Biochemist: The target is a response regulator receiver domain-containing protein from Halomonas: MVRVFVVEDHPLMRDMLSEFLATEEGIEVVGVVESAEAALERLPDPLPDLFLIDMSLPGMSGIELLRQLREREPGSCCAMLSGHGEKHYVEQALNAGARGYILKGEPDELPLAIQRISHGERFVSHELQR

The starting minibinder is: NNSGYTRKEIKRFFRKWFKFFRRRFGKMEGLRIFRRLLKKNFTEEEFEEYFNFLLYVAENEGDGDDDQ

Predicted complex (target, then binder):
Amino acid sequence: MVRVFVVEDHPLMRDMLSEFLATEEGIEVVGVVESAEAALERLPDPLPDLFLIDMSLPGMSGIELLRQLREREPGSCCAMLSGHGEKHYVEQALNAGARGYILKGEPDELPLAIQRISHGERFVSHELQR
Amino acid sequence: NNSGYTRKEIKRFFRKWFKFFRRRFGKMEGLRIFRRLLKKNFTEEEFEEYFNFLLYVAENEGDGDDDQ
């Protein structure tokens, strides 16, 4: 059972992720919030196995949230969600310590990505692997 | 829907996600899920535009075709 925490500001995307993840075997959604600030205020106990963090958050950015989570708990496992897949953004996320970078336009990759990252692997959406 | 996406980009997301839900749950359940989600998150005008687009996709596009 992989305990997943979602940070996504777009209400429709947040709802789509929640609908999908709630039906996925081996996944338990332990939090769904709309901002990095809310994530830091509402961290579950025990902490999630995986944070799915949107790159484009209002206020505190997804990369900054990633950094703060890792400062608080160095073993925090985070994967970034993005509508954009330029090499610079992927490199930025991985350099900040993300274990994954997943395109929101490739939902078929979500189950595999979560599985691989939860087992200690890195995952980058196929379209961005070059 | 002011998340930095154009309507064209939103439709592209919806096409991909609808096809994903259709493969996992079937056409009718996929449409039912999207009707609920769109109605919750959009104005009536936006709902009609996006849901009519997905009805078109459901009738005219097969699974895995994403190059529109």

Structural biologist: Every structure and every effect on binding here is a computational prediction, not a measurement.

Biochemist: Does S3→T strengthen the binder's hold?

Structural biologist: No, predicted binding stays roughly where it was. Neither side chain at this loop position keeps steady contact with the target. The starting design remains our reference, the best so far, on which each mutant is built.

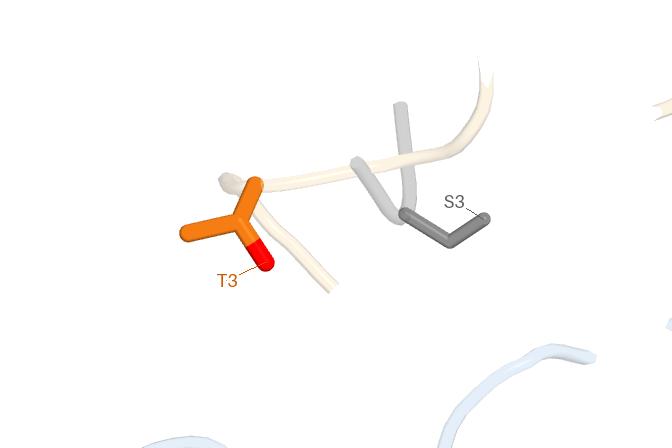
S3→T, with the old binder overlaid on the new pose: old side chain gray, new orange, and no target residue (otherwise blue) near enough to draw. The close-ups each come from a single predicted structure, whose polar contacts are dashed; the text follows the consensus of the predictions, so the two can differ.

Biochemist: Would you expect W17→L + F20→V to loosen the hold?

Structural biologist: Yes, the predicted hold loosens greatly. In the reference, W17 on helix 1 lies against target M13, M16, P107 and L110 and hydrogen-bonds to the backbone of target K104, while binder F20 meets target F20, P107 and D108. The mutant cannot be placed reliably. The smaller side chains probably underfill this largely hydrophobic surface, though their effects can't be separated.

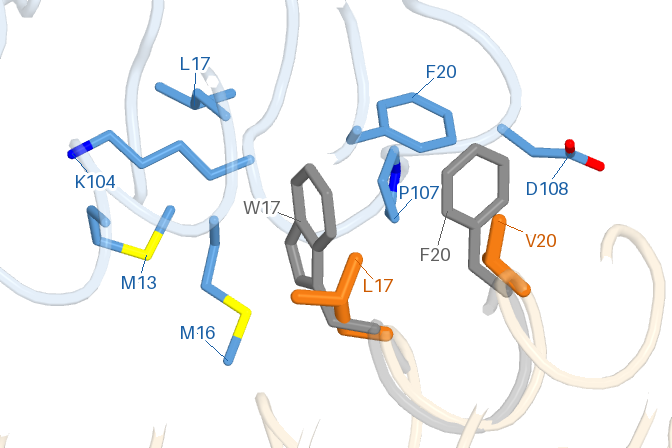
W17→L + F20→V, with target residues including M13, M16, F20 and P107.

Biochemist: Is F34→M a better binder than the reference?

Structural biologist: No, they're predicted to be on par. On helix 2, methionine gives up the ring's contact with target M16, while binder N41 gains a hydrogen bond to the backbone of target L12, possibly compensating.

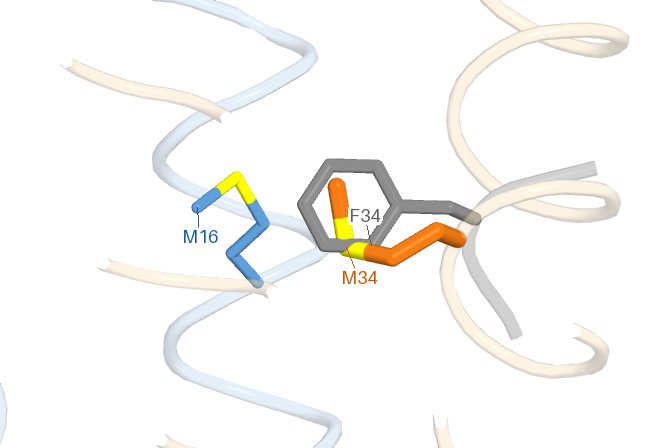
F34→M, with target M16.

Biochemist: Does R36→N strengthen binding?

Structural biologist: No, modelled binding is about the same. The short, neutral asparagine loses a salt bridge from helix 2 to target E19, which suggests that this pairing contributes little.

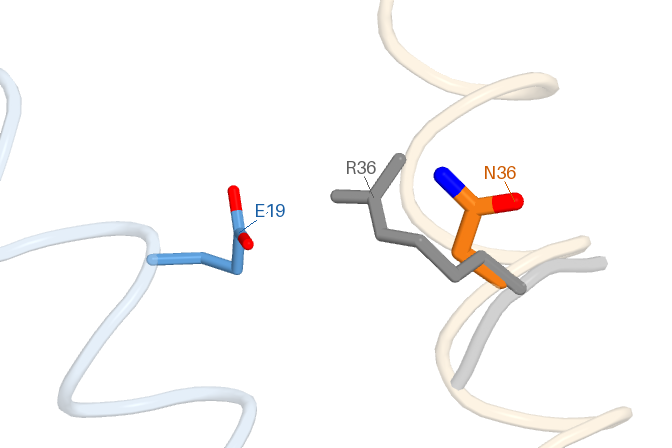
R36→N, with target E19.

Biochemist: Would R24→Q loosen the hold?

Structural biologist: No, the computed hold is essentially unchanged. This helix 1 arginine rests on target F20 and forms a salt bridge with target E24. Glutamine only grazes both, so these contacts also seem dispensable.

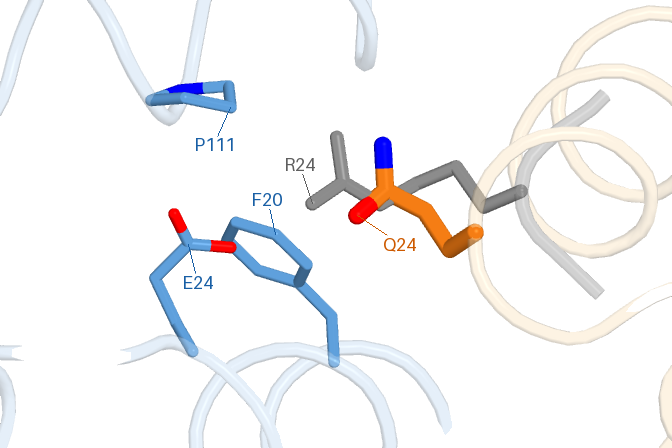
R24→Q, with target F20, E24 and P111.

Biochemist: Does the binder's F20→Y mutant beat the reference?

Structural biologist: No, the predictions put them level. Tyrosine keeps an aromatic ring against target P107 and D108, trading contact with target F20 for a hydrogen bond to target E24. Nearby contacts shuffle, with target M13 meeting binder Y5 instead of W17, for no apparent net gain.

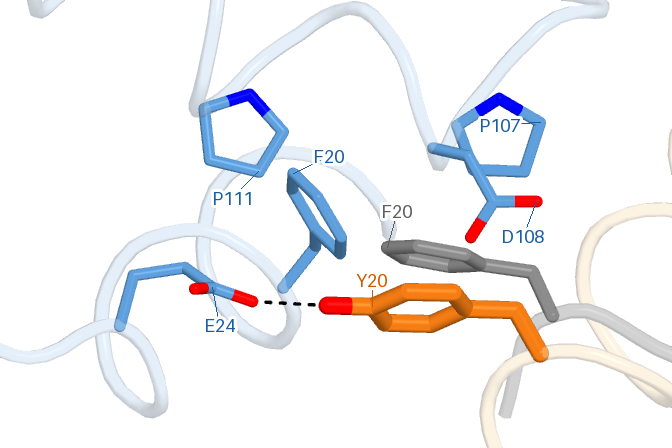
F20→Y, with target F20, E24, P107, D108 and P111.

Biochemist: Does Y5→R + W17→A strengthen the hold?

Structural biologist: No, predicted binding gets far weaker, and no dependable bound arrangement emerges. The binder's loop residue Y5 only brushes the target to begin with, whereas alanine removes W17's whole indole ring. I suspect the latter matters more, but this pair doesn't isolate it.

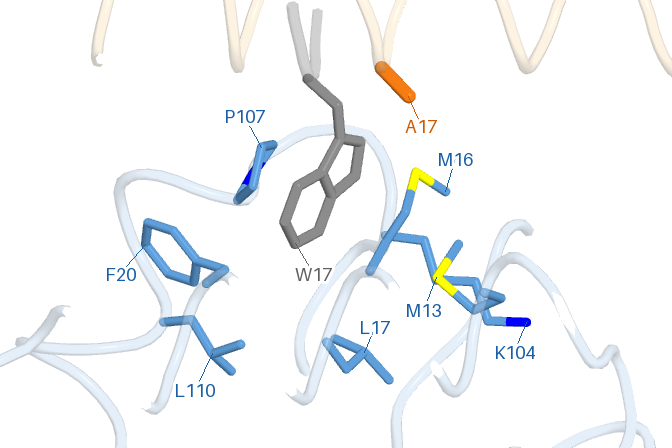
W17→A, with target residues including M13, M16, K104 and L110.

Biochemist: Would you expect I10→M + F13→L to loosen the hold?

Structural biologist: No, it is predicted to tighten. Both sit on helix 1. Binder I10 has no lasting target contact, while methionine just reaches target L12. Binder F13 lies against target K104 and G105, while leucine meets target K104 and M16. Both shift toward hydrophobic side chains, which may help, though neither earns the credit alone. This mutant becomes the reference.

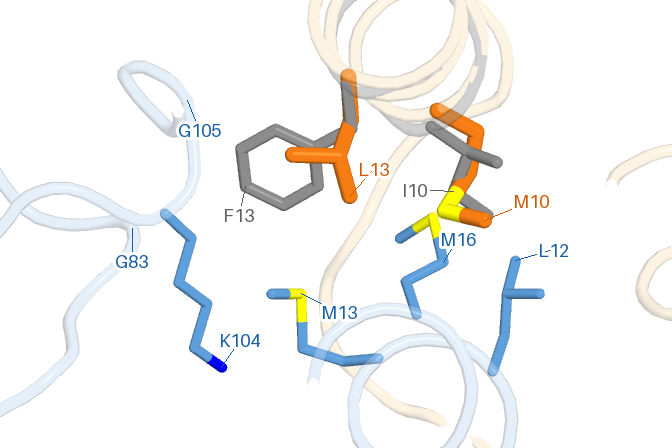
I10→M + F13→L, with target residues including L12, M16, K104 and G105.

Biochemist: Is K16→Y + F20→I better than that reference?

Structural biologist: No, it's a far poorer binder in the prediction. Tyrosine on helix 1 forfeits lysine's salt bridge to target E106. Isoleucine still touches target F20 and D108 but misses P107, and binder W17 loses target L110. The missing charge, the missing ring or both could be responsible.

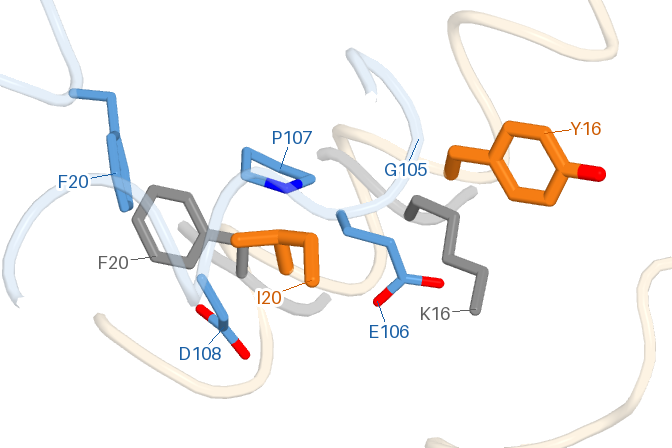
K16→Y + F20→I, with target F20, G105, E106, P107 and D108.

Biochemist: Does F25→H strengthen binding?

Structural biologist: Yes, computed binding strengthens. Either ring on helix 1 rests against target T23, and binder K40 now also packs against target D15. A more polar ring may suit the threonine, though the contacts don't clearly explain the gain. The reference takes on H25.

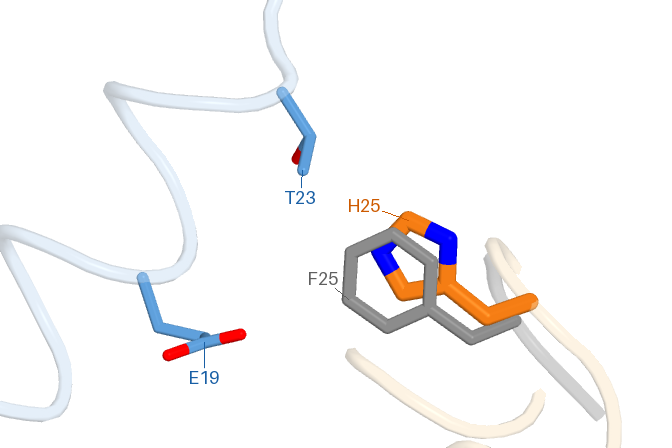
F25→H, with target E19 and T23.

Biochemist: Would I33→K loosen the hold?

Structural biologist: Yes, the modelled hold loosens. On helix 2, isoleucine packs against target E19, and lysine forms a salt bridge with it instead. Meanwhile binder L13, F21 and H25 lose their packing with target M16, E19 and T23, respectively. The new charge pair apparently doesn't repay those losses.

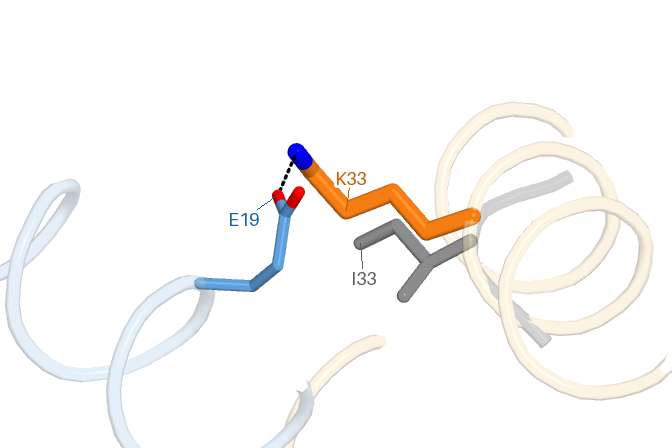
I33→K, with target E19.

Biochemist: Is Y5→E a better binder than the reference?

Structural biologist: No, they're expected to bind similarly. The loop's tyrosine now leans on target H10, and glutamate finds no steady partner, so that ring contact looks optional.

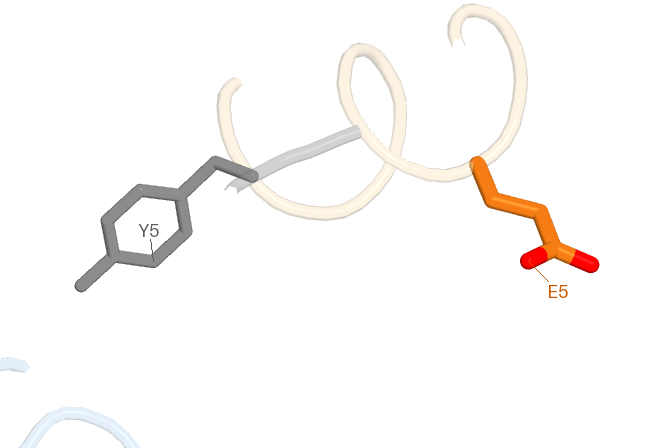
Y5→E, with the old binder overlaid on the new pose and no target residue near enough to draw.

Biochemist: Does F14→L strengthen the hold?

Structural biologist: Yes, predicted binding is stronger. Leucine on helix 1 touches target L12 more lightly than phenylalanine does, but binder M10 now settles against that residue, binder L13 reaches target M13, and binder N2 hydrogen-bonds to target H10. Less bulk may let the neighbours seat better. L14 joins the reference.

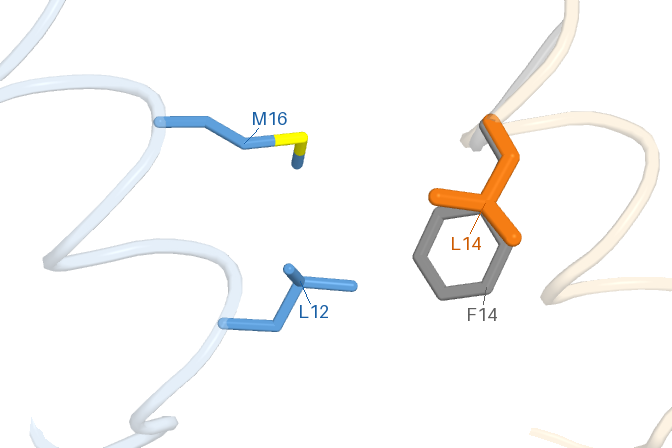
F14→L, with target L12 and M16.

Biochemist: Would you expect R24→K to loosen the hold?

Structural biologist: No, the predicted hold is much the same. Lysine preserves the positive charge and the salt bridge to target E24, while its packing moves from target F20 to T23. The reference keeps arginine.

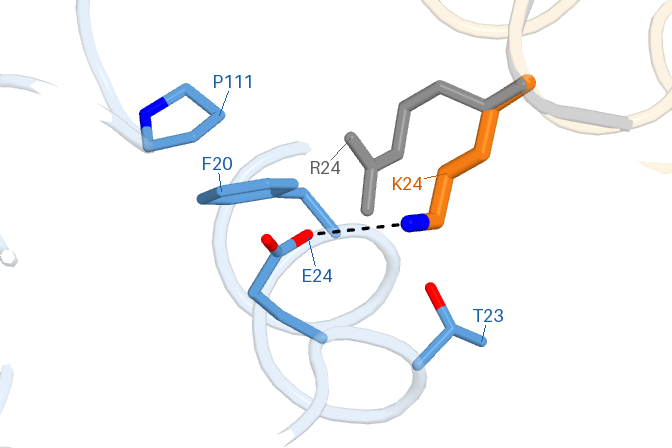
R24→K, with target F20, T23, E24 and P111.

Biochemist: Does N1→D make a better binder?

Structural biologist: No, it's computed to be on par. The binder's terminal asparagine only skims target D9, H10 and P11, and aspartate makes no persistent contact. Target H10 exchanges its hydrogen bond with binder N2 for packing with binder S3, suggesting an adaptable tail.

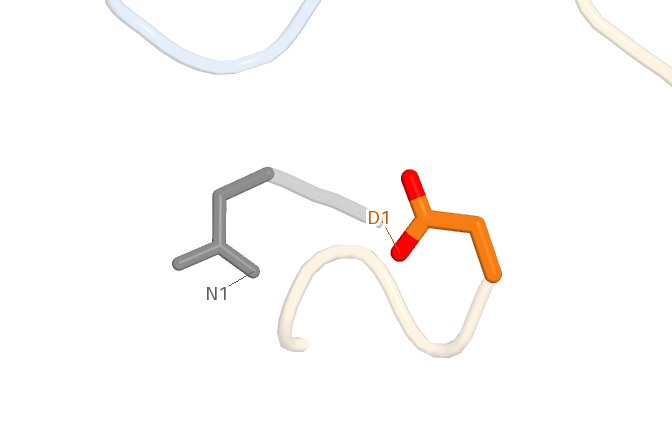
N1→D, with the old binder overlaid on the new pose and no target residue near enough to draw.

Biochemist: Does M10→L + L38→E strengthen binding?

Structural biologist: No, modelled binding gets weaker. Leucine at position 10 only grazes target L12, where methionine packs. On helix 2, glutamate loses L38's light touch on the same residue. Binder L13 also loses target M13 and M16, although binder Y5 and L14 gain contacts. Shorter reach or a charge near the hydrophobic patch could each be the cause.

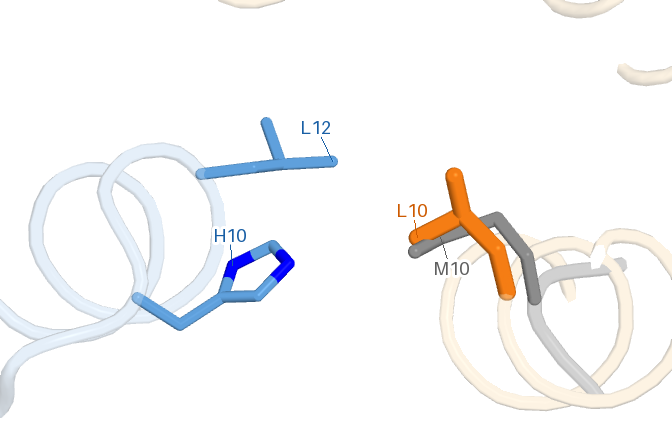
M10→L, with target H10 and L12.

Biochemist: Would W17→F loosen the hold?

Structural biologist: Yes, the predicted loss is large. Phenylalanine still meets target M13, M16, L17 and P107, but no longer reaches target L110 and lacks the indole NH that bonds to the backbone of target K104. Binder L13, F20 and R24 lose packing too. This single mutation suggests that an aromatic ring alone is not enough here.

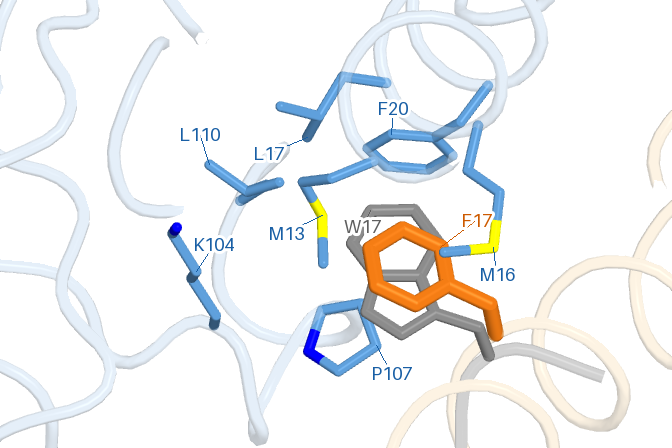
W17→F, with target residues including M13, M16, K104, P107 and L110.

Biochemist: Which design is best overall?

Structural biologist: The one carrying I10→M + F13→L + F14→L + F25→H, which is predicted to bind far better than the start, with a confidently modelled interface: NNSGYTRKEMKRLLRKWFKFFRRRHGKMEGLRIFRRLLKKNFTEEEFEEYFNFLLYVAENEGDGDDDQ

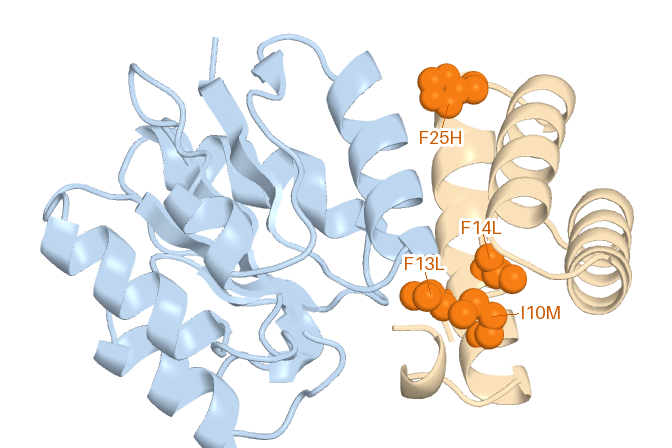
The final complex, with the target pale blue, the binder pale orange and side chains that differ from the start as orange spheres.

Biochemist: So what does this target want from a binder?

Structural biologist: Above all, the predictions favor tryptophan at binder position 17, filling the hydrophobic site around target M13, M16, L17, P107 and L110 and bonding to the backbone of target K104. Beside it, they favor an aromatic ring at binder position 20, either phenylalanine or tyrosine, and retaining K16 opposite target E106, although the evidence against losing that ring or charge comes only from double mutants.

Over target L12, M13 and M16, they prefer binder M10 with L13, and leucine over phenylalanine at 14. Histidine is preferred at binder position 25, against target T23, and isoleucine over lysine at 33. The tail and the salt bridges from binder R24 and R36 tolerate the single mutations tried. The predictions argue against shrinking W17, trading packing for a salt bridge at 33, or combining leucine at 10 with glutamate at 38.